Side-chain changes in a nanobody modelled against a response regulator

The target was a response regulator, represented by this sequence: MVISADNLNLPQASESRRRVLIAEDEILIRMDIADTLREQGWEVVEAGTADDALAVLARDQQLEMVLTDVHMPGSHTGLDLARMVKQSYRHIKVAVMSGQHRPSDDDRNLFDLFLQKPVPNIVSALSPLADNIDD

The starting nanobody (VHH), numbered sequentially along its chain, was: EVQLLESGGGEVQPGGSLRLSCAASGFTSSDDPQHWYRQAPGKQREWVSTIFPEGYAVYAESVKGRFTISRDNAKNTLYLQMSSLRAEDTAVYYCARASPENRRRRVWGQGTLVTVKP

In silico complex, binder last:
Amino acid sequence: MVISADNLNLPQASESRRRVLIAEDEILIRMDIADTLREQGWEVVEAGTADDALAVLARDQQLEMVLTDVHMPGSHTGLDLARMVKQSYRHIKVAVMSGQHRPSDDDRNLFDLFLQKPVPNIVSALSPLADNIDD
Amino acid sequence: EVQLLESGGGEVQPGGSLRLSCAASGFTSSDDPQHWYRQAPGKQREWVSTIFPEGYAVYAESVKGRFTISRDNAKNTLYLQMSSLRAEDTAVYYCARASPENRRRRVWGQGTLVTVKP
Repeated sequence: MVISADNLNLPQASESRRRVLIAEDEILIRMDIADTLREQGWEVVEAGTADDALAVLARDQQLEMVLTDVHMPGSHTGLDLARMVKQSYRHIKVAVMSGQHRPSDDDRNLFDLFLQKPVPNIVSALSPLADNIDD
Repeated sequence: EVQLLESGGGEVQPGGSLRLSCAASGFTSSDDPQHWYRQAPGKQREWVSTIFPEGYAVYAESVKGRFTISRDNAKNTLYLQMSSLRAEDTAVYYCARASPENRRRRVWGQGTLVTVKP
């Protein structure tokens, strides 16, 4: 599991590459999501805070998607991260997950997809967004 | 098209300070993050710092507390204030930002050399 073969399982074309940044502070939840996506051939980068996720975004030019939890420690929330991605990385799709109810309509423009935790099938839940990365 | 030109590099002693500048010409967007990278001889290019549109800045762990990224939108110029310089900071420093033609690609300057040598 730690030694993933996802480096050898590239997507058919670079435009359809599935490289995601997961921002989640709870390590067991983050590992579970990351392992599940890696088993399906996704490239996964992990961050435990929104601030760390922004540092990853600053240096990783291959990301196509951000999946973020709303509640994380640090100076920024997951919605703050989503806003900054939408502003600065318009080609990156944003999914937000939360154990609480859906964010308000004022926040709806900050993400492309909302996921209510628990997400029993993360691969299926992200498929609509992953299929539209290149449009 | 956008062009980036770094300046301000030079030779300094350990503990010294330098300020790098990166002048941008051509199309720029206030929505684009702006970056500093560096490349030491024989090593891969390494991320140093990024400033986001709202002014929020992030730093590589190796430079936190010693380097400060900033910008002047009126002059279309990005800065890196470096202090408490160490030998391992010796590198060619590059600025970067998104290409206006393809935002998945970056435009790079030609670089400015910083040498920290006693």

All structures and effects on binding described here were predicted by computation, and only experiments could confirm them.

(1) The first design carried Thr50→Leu/Tyr56→Glu in the binder's CDR2. The starting sequence, which served as the baseline, could not be placed reliably on the target, so neither original residue had assignable partners. The calculation disfavored the pair, and it was dropped. The variant's placement was also uncertain, leaving no structural explanation.

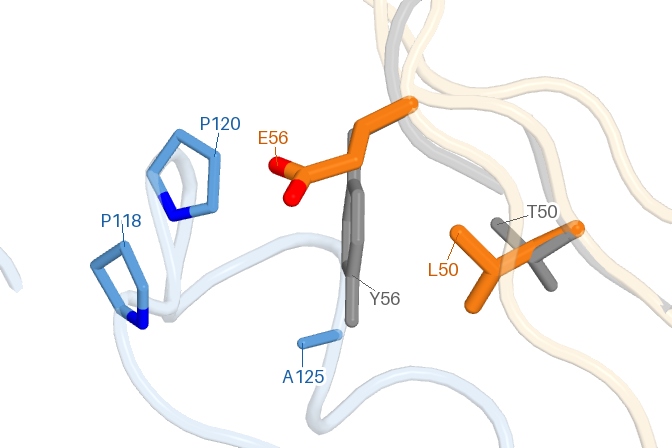
Thr50→Leu/Tyr56→Glu near target Pro118, Pro120 and Ala125, with the baseline overlaid on the variant's pose and with old side chains in gray, new ones in orange and target residues in blue. Each close-up shows one of several predicted models, with close polar atoms joined by dashes; the text counts only contacts that most of the models share.

(2) Pro33→Asn/Arg106→Leu altered CDR1 and CDR3 together, at positions whose contacts in the baseline were unknown. This design was disfavored relative to the starting sequence. No dependable binding mode emerged, and the cost of replacing the rigid proline could not be separated from that of removing the arginine's charge.

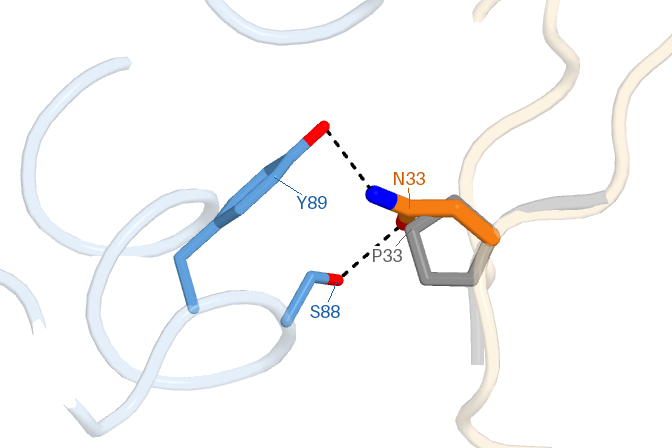
Pro33→Asn beside target Ser88 and Tyr89, with the baseline overlaid on the variant's pose.

(3) Pro33→Tyr exchanged the same CDR1 proline, still without defined partners, for a large aromatic residue. The calculation disfavored this change on its own, and proline was retained. The model of the complex remained too uncertain to show why.

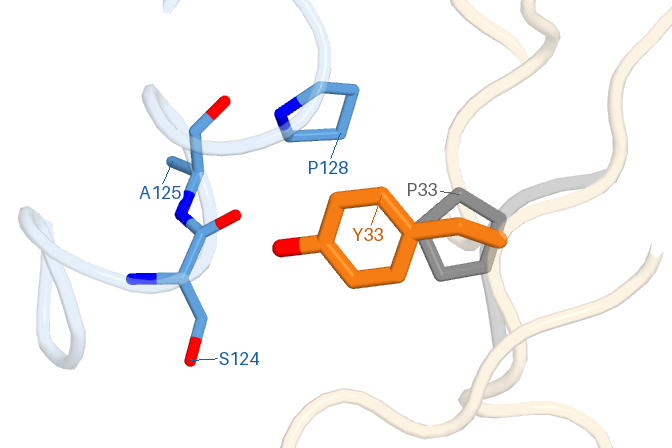
Pro33→Tyr with target Ser124, Ala125 and Pro128, the baseline superposed on the variant's pose.

(4) Thr50→Met/Tyr56→Asn put a flexible hydrophobic side chain and a small amide into CDR2, replacing residues with no established contacts. The combination was disfavored, so the starting sequence remained the baseline. Without a trustworthy orientation on the target, the result could not be traced to any interaction.

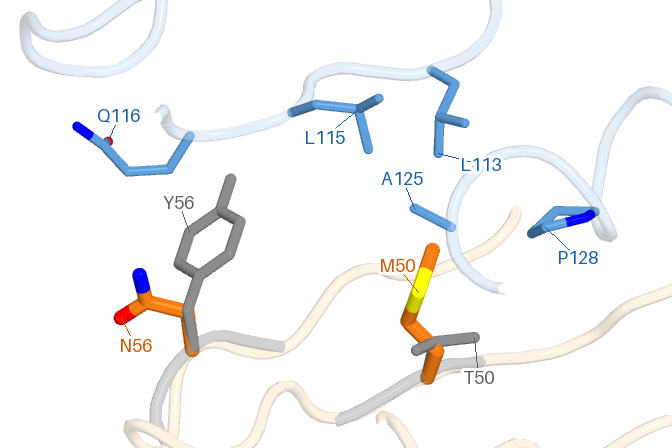
Thr50→Met/Tyr56→Asn near target Leu113, Leu115, Gln116, Ala125 and Pro128, the baseline superposed on the variant's pose.

(5) Phe52→Tyr added a hydroxyl to a CDR2 ring whose position against the target was unresolved. The calculation strongly favored this design, which became the baseline. The binder now adopted a defined pose, with Tyr52 lying against target Leu54, Met84, Ser88 and Tyr89 and hydrogen bonding to Tyr89 and to the backbone of Leu54. Phenylalanine could have offered much the same nonpolar surface, but its side chain could not have made those bonds. The hydroxyl therefore probably fixed the ring in place by satisfying polar groups within a largely hydrophobic patch between target helices.

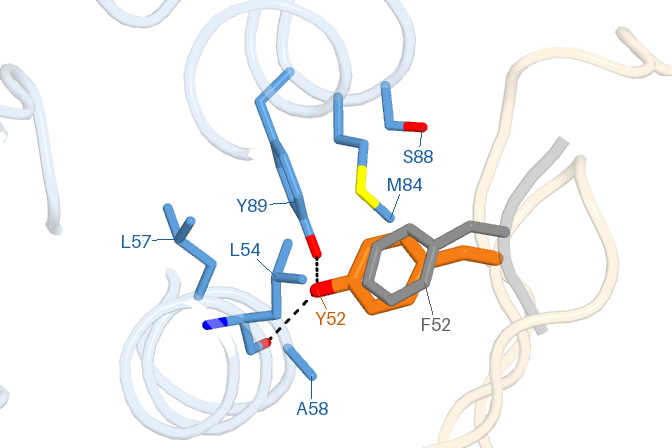
Phe52→Tyr among target Leu54, Leu57, Ala58, Met84, Ser88 and Tyr89.

(6) Arg103→Asn/Arg104→Gly shortened and neutralized neighboring CDR3 residues. Binder Arg103 had rested against target Arg90 despite their like charges, while Arg104 had touched target His91 and hydrogen bonded to the backbone of target Ile133. The pair was disfavored by the calculation and was not kept. Neither replacement held a persistent contact, and the binder also lost the salt bridge from Asp31 to target Arg90 and the packing of Pro53 against target Gln87. Any relief of charge repulsion was apparently outweighed by the loss of side chains long enough to reach the target, and glycine may also have loosened the loop.

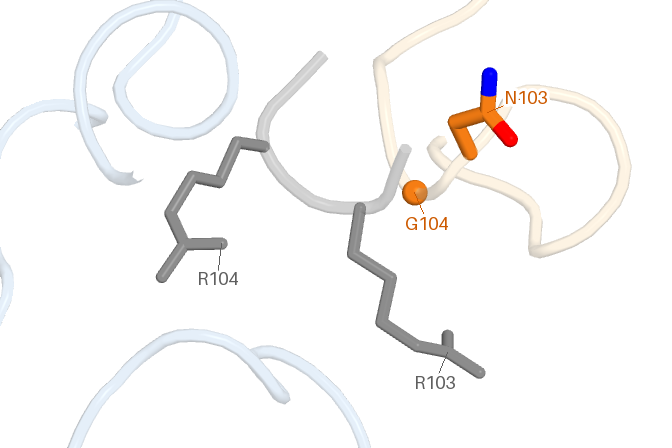
Arg103→Asn/Arg104→Gly with the baseline overlaid on the variant's pose and no target residue near enough to be drawn.

(7) Tyr52→Leu/Tyr59→Arg replaced two CDR2 tyrosines. Tyr52 had supplied the packing and hydrogen bonds around target Leu54 and Tyr89, whereas Tyr59 had no lasting contact. The calculation heavily disfavored the design, and both tyrosines stayed. The binder could no longer be positioned with confidence. Leucine's lack of both a ring and a hydroxyl was the likeliest cause, although a contribution from the new arginine could not be excluded.

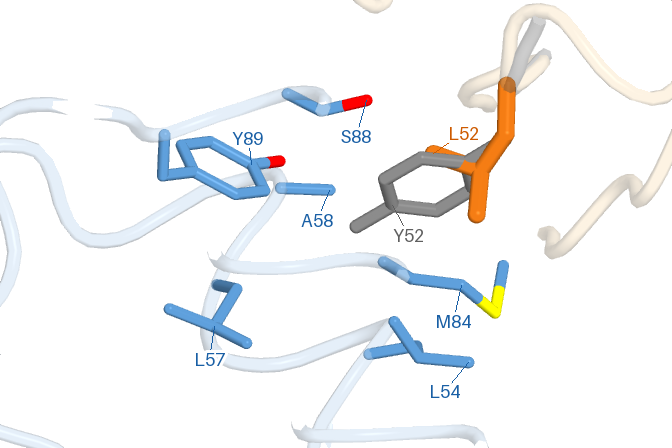
Tyr52→Leu with the variant superposed on the baseline's pose, among target Leu54, Leu57, Ala58, Met84, Ser88 and Tyr89.

(8) Glu54→Asp removed a methylene from a CDR2 side chain that had only grazed target Arg83 and Gln87. This change was strongly disfavored and was discarded. The binder was modelled in a different pose, in which Asp54 lay against target Arg59 and formed a salt bridge with it. A charge held closer to the backbone may have fitted the earlier arrangement poorly, but the glutamate's faint contacts did not explain so large an effect.

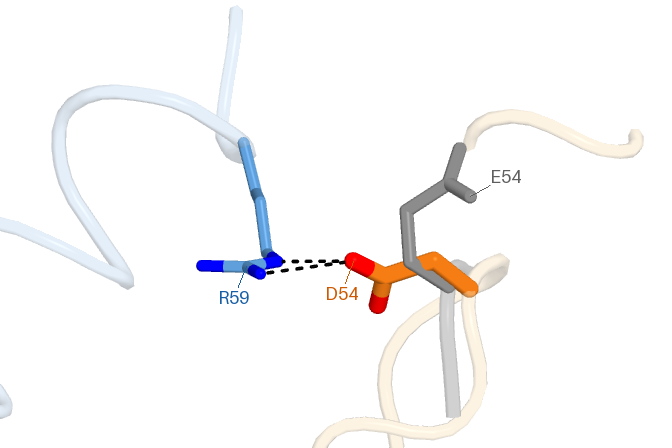
Glu54→Asp beside target Arg59, with the baseline overlaid on the variant's pose.

(9) Pro33→Leu/Thr50→Tyr enlarged two binder residues, of which the proline had contacted target Ser88 and Tyr89 and the threonine target Ala58. The calculation was essentially indifferent, so the baseline stood. The pose nevertheless differed: Leu33 met target Arg19, while Tyr50 leaned on target Val45 and hydrogen bonded to the backbone of target Glu46. The larger residues may have been easier to accommodate on another surface, so the tie was no evidence that they fitted the original site.

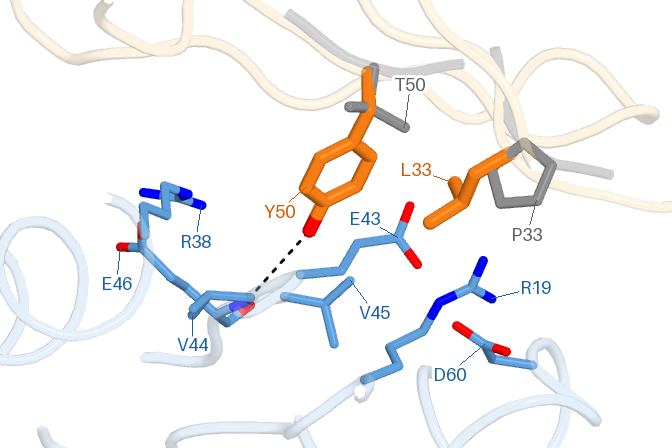
Pro33→Leu/Thr50→Tyr with target residues including Arg19, Val45 and Glu46, the baseline superposed on the variant's pose.

(10) Thr50→Glu introduced a negative charge where the binder's small threonine had sat against target Ala58. It was disfavored by a wide margin, and threonine was kept. No reliable pose remained. A longer, charged side chain plausibly suited this spot badly, since an alanine methyl group cannot compensate a carboxylate for the water it sheds on burial.

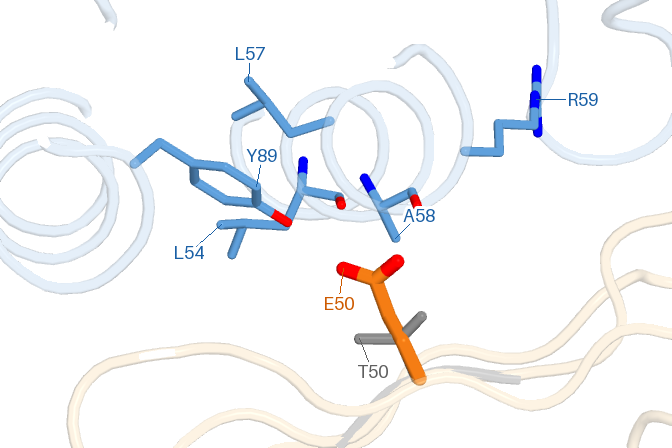
Thr50→Glu with the variant superposed on the baseline's pose, near target Leu54, Leu57, Ala58, Arg59 and Tyr89.

(11) His35→Leu/Tyr52→Met replaced a CDR1 histidine that had touched target Ala58, along with the tyrosine lodged among target Leu54, Met84, Ser88 and Tyr89. The calculation strongly disfavored the pair, leaving the baseline unchanged. The complex again lost its defined geometry. Although the histidine change may have contributed, methionine joined leucine and phenylalanine in suggesting that hydrophobicity alone was insufficient at binder position 52.

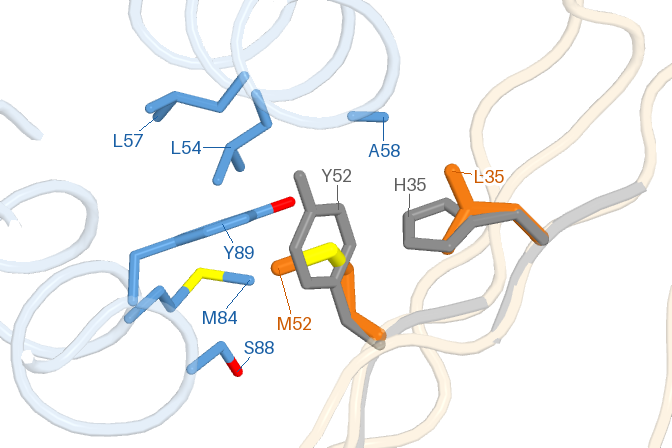
His35→Leu/Tyr52→Met with the variant overlaid on the baseline's pose, among target Leu54, Leu57, Ala58, Met84, Ser88 and Tyr89.

(12) Tyr56→Val placed a compact, branched residue where a CDR2 ring had lain against target Leu54 and His76. The calculation favored the change, and it was carried forward. Val56 kept the contact with target His76 and reached target Met84, while binder Val58 now covered target Leu54. In CDR3, Arg103 ceased to pack against target Arg90, and Arg104 lost its hydrogen bond to target Ile133. The smaller nonpolar side chain probably let CDR2 settle more snugly on the hydrophobic patch. The polar glutamate and asparagine tried here earlier were not directly comparable, having come with other changes and without Tyr52.

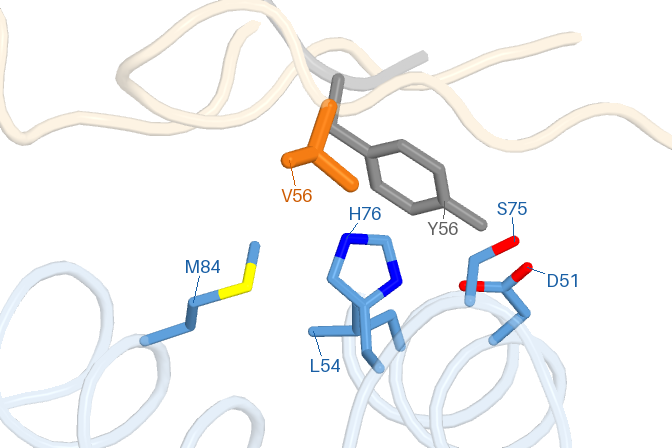
Tyr56→Val among target Asp51, Leu54, Ser75, His76 and Met84.

(13) Arg104→Leu removed the charge from a CDR3 residue that, in the updated baseline, formed a salt bridge with target Glu64 and touched target His91. The design was disfavored, so arginine remained. Leucine preserved the His91 contact but could not pair with Glu64, and the hydrogen bond from binder Tyr37 to the backbone of target Ala58 also disappeared. Together with the glycine in design 6, this suggested that the position benefited from arginine's polar tip as well as its length.

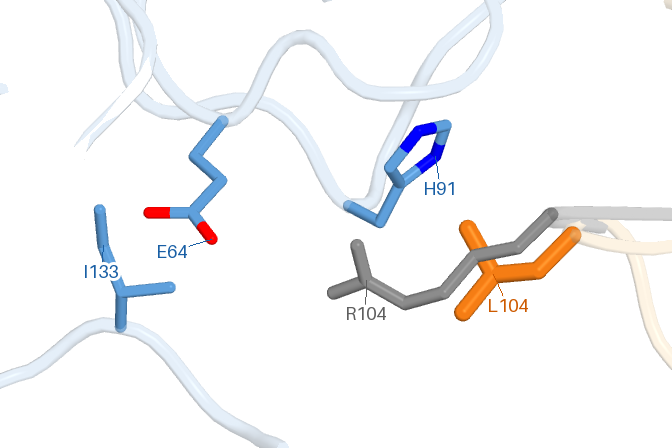
Arg104→Leu near target Glu64, His91 and Ile133.

(14) Pro33→Met/Glu54→Asn changed the binder proline that contacted target Ser88 and Tyr89 and the glutamate that by now formed a salt bridge with target Arg83. Favored by the calculation, this design became the baseline. Met33 retained the proline's partners, whereas Asn54 merely brushed target Met84. The pose shifted, and binder Asp31 gave up its interactions with target Gln87 and Ser88. In exchange, binder Pro100 packed against target Ser88 and made a backbone-to-backbone hydrogen bond with target Arg90, which also gained a salt bridge from binder Glu101. Closer engagement of CDR3 probably accounted for the gain, but neither change could be credited alone.

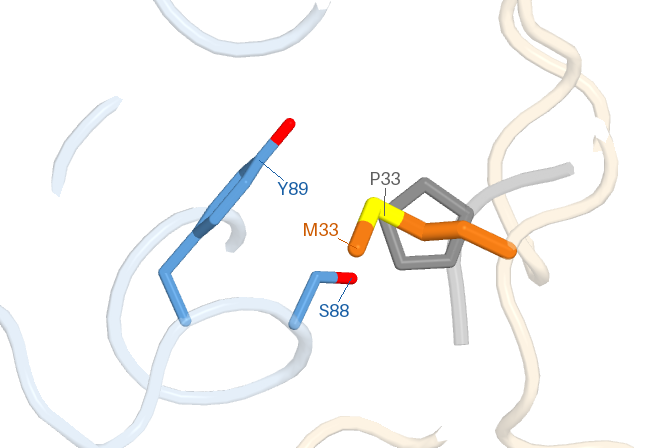
Pro33→Met beside target Ser88 and Tyr89.

(15) Glu101→Asp/Arg103→Tyr altered CDR3, where the glutamate had packed and paired with target Arg90 and the arginine had rested on target His91. The calculation favored the combination, and both changes were retained. Asp101 preserved the interactions with Arg90 and added a backbone hydrogen bond to His91, while Tyr103 spread across target Tyr89, His91 and Ile92. Binder Arg104 and Arg106 gained hydrogen bonds to the target backbone at Leu63 and Ala58, respectively. A broad, uncharged ring plausibly suited this loop better than arginine, which shared the charge of nearby Arg90, or the short asparagine of design 6. The shorter acid may also have drawn the loops together, and the two effects were not separated.

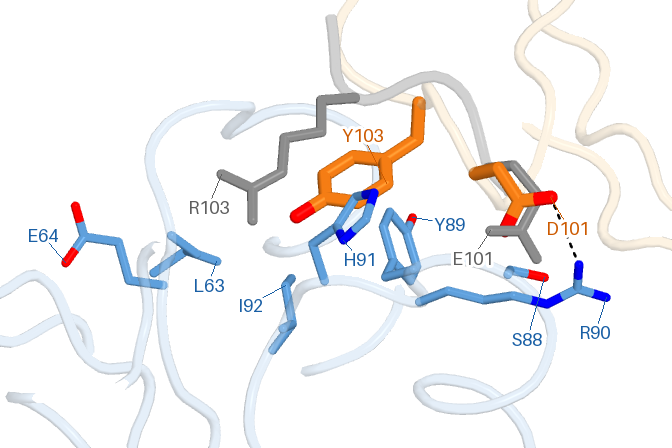
Glu101→Asp/Arg103→Tyr with target Leu63, Glu64, Ser88, Tyr89, Arg90, His91 and Ile92.

Design 15 was the best overall. It was strongly favored over the starting nanobody, had a confidently predicted interface, and carried Pro33→Met/Phe52→Tyr/Glu54→Asn/Tyr56→Val/Glu101→Asp/Arg103→Tyr.

Its sequence was: EVQLLESGGGEVQPGGSLRLSCAASGFTSSDDMQHWYRQAPGKQREWVSTIYPNGVAVYAESVKGRFTISRDNAKNTLYLQMSSLRAEDTAVYYCARASPDNYRRRVWGQGTLVTVKP

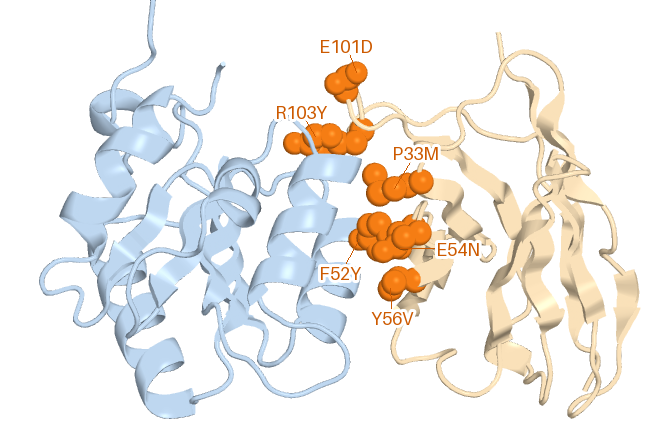
The whole final complex, with the target in pale blue, the binder in pale orange and the side chains that differ from the start as orange spheres.

Against this target, the predictions favored above all a tyrosine at binder position 52, combining ring packing with hydrogen bonds in the patch formed by target Leu54, Met84, Ser88 and Tyr89. Compact, uncharged binder residues surrounded it: Thr50 on target Ala58, Val56 on target His76 and Met84, and Val58 on target Leu54 and Ala55. Binder Met33, favored together with a neutral Asn54, covered target Ser88 and Tyr89. The framework residue Trp47, which was never varied, extended the packing over target Ala55, Ala58 and Arg59.

In CDR3, the predictions favored Pro100 and an acidic residue at position 101 facing target Arg90, with an aromatic residue at position 103 against target Tyr89, His91 and Ile92. The long arginines at binder positions 104 and 106 reached the target backbone, the former at Gln61 and Leu63 and the latter at Ala58.

The changes to avoid, as judged by the calculation, were hydrophobic replacements lacking the hydroxyl of binder Tyr52, glutamate at position 50, aspartate at position 54, and replacements that stripped position 104 of its reach or charge. Overall, the predicted preference was for a hydrogen-bonded aromatic anchor with close nonpolar packing around it, supported by a CDR3 that engaged both the side chains and the backbone of the adjoining target loops.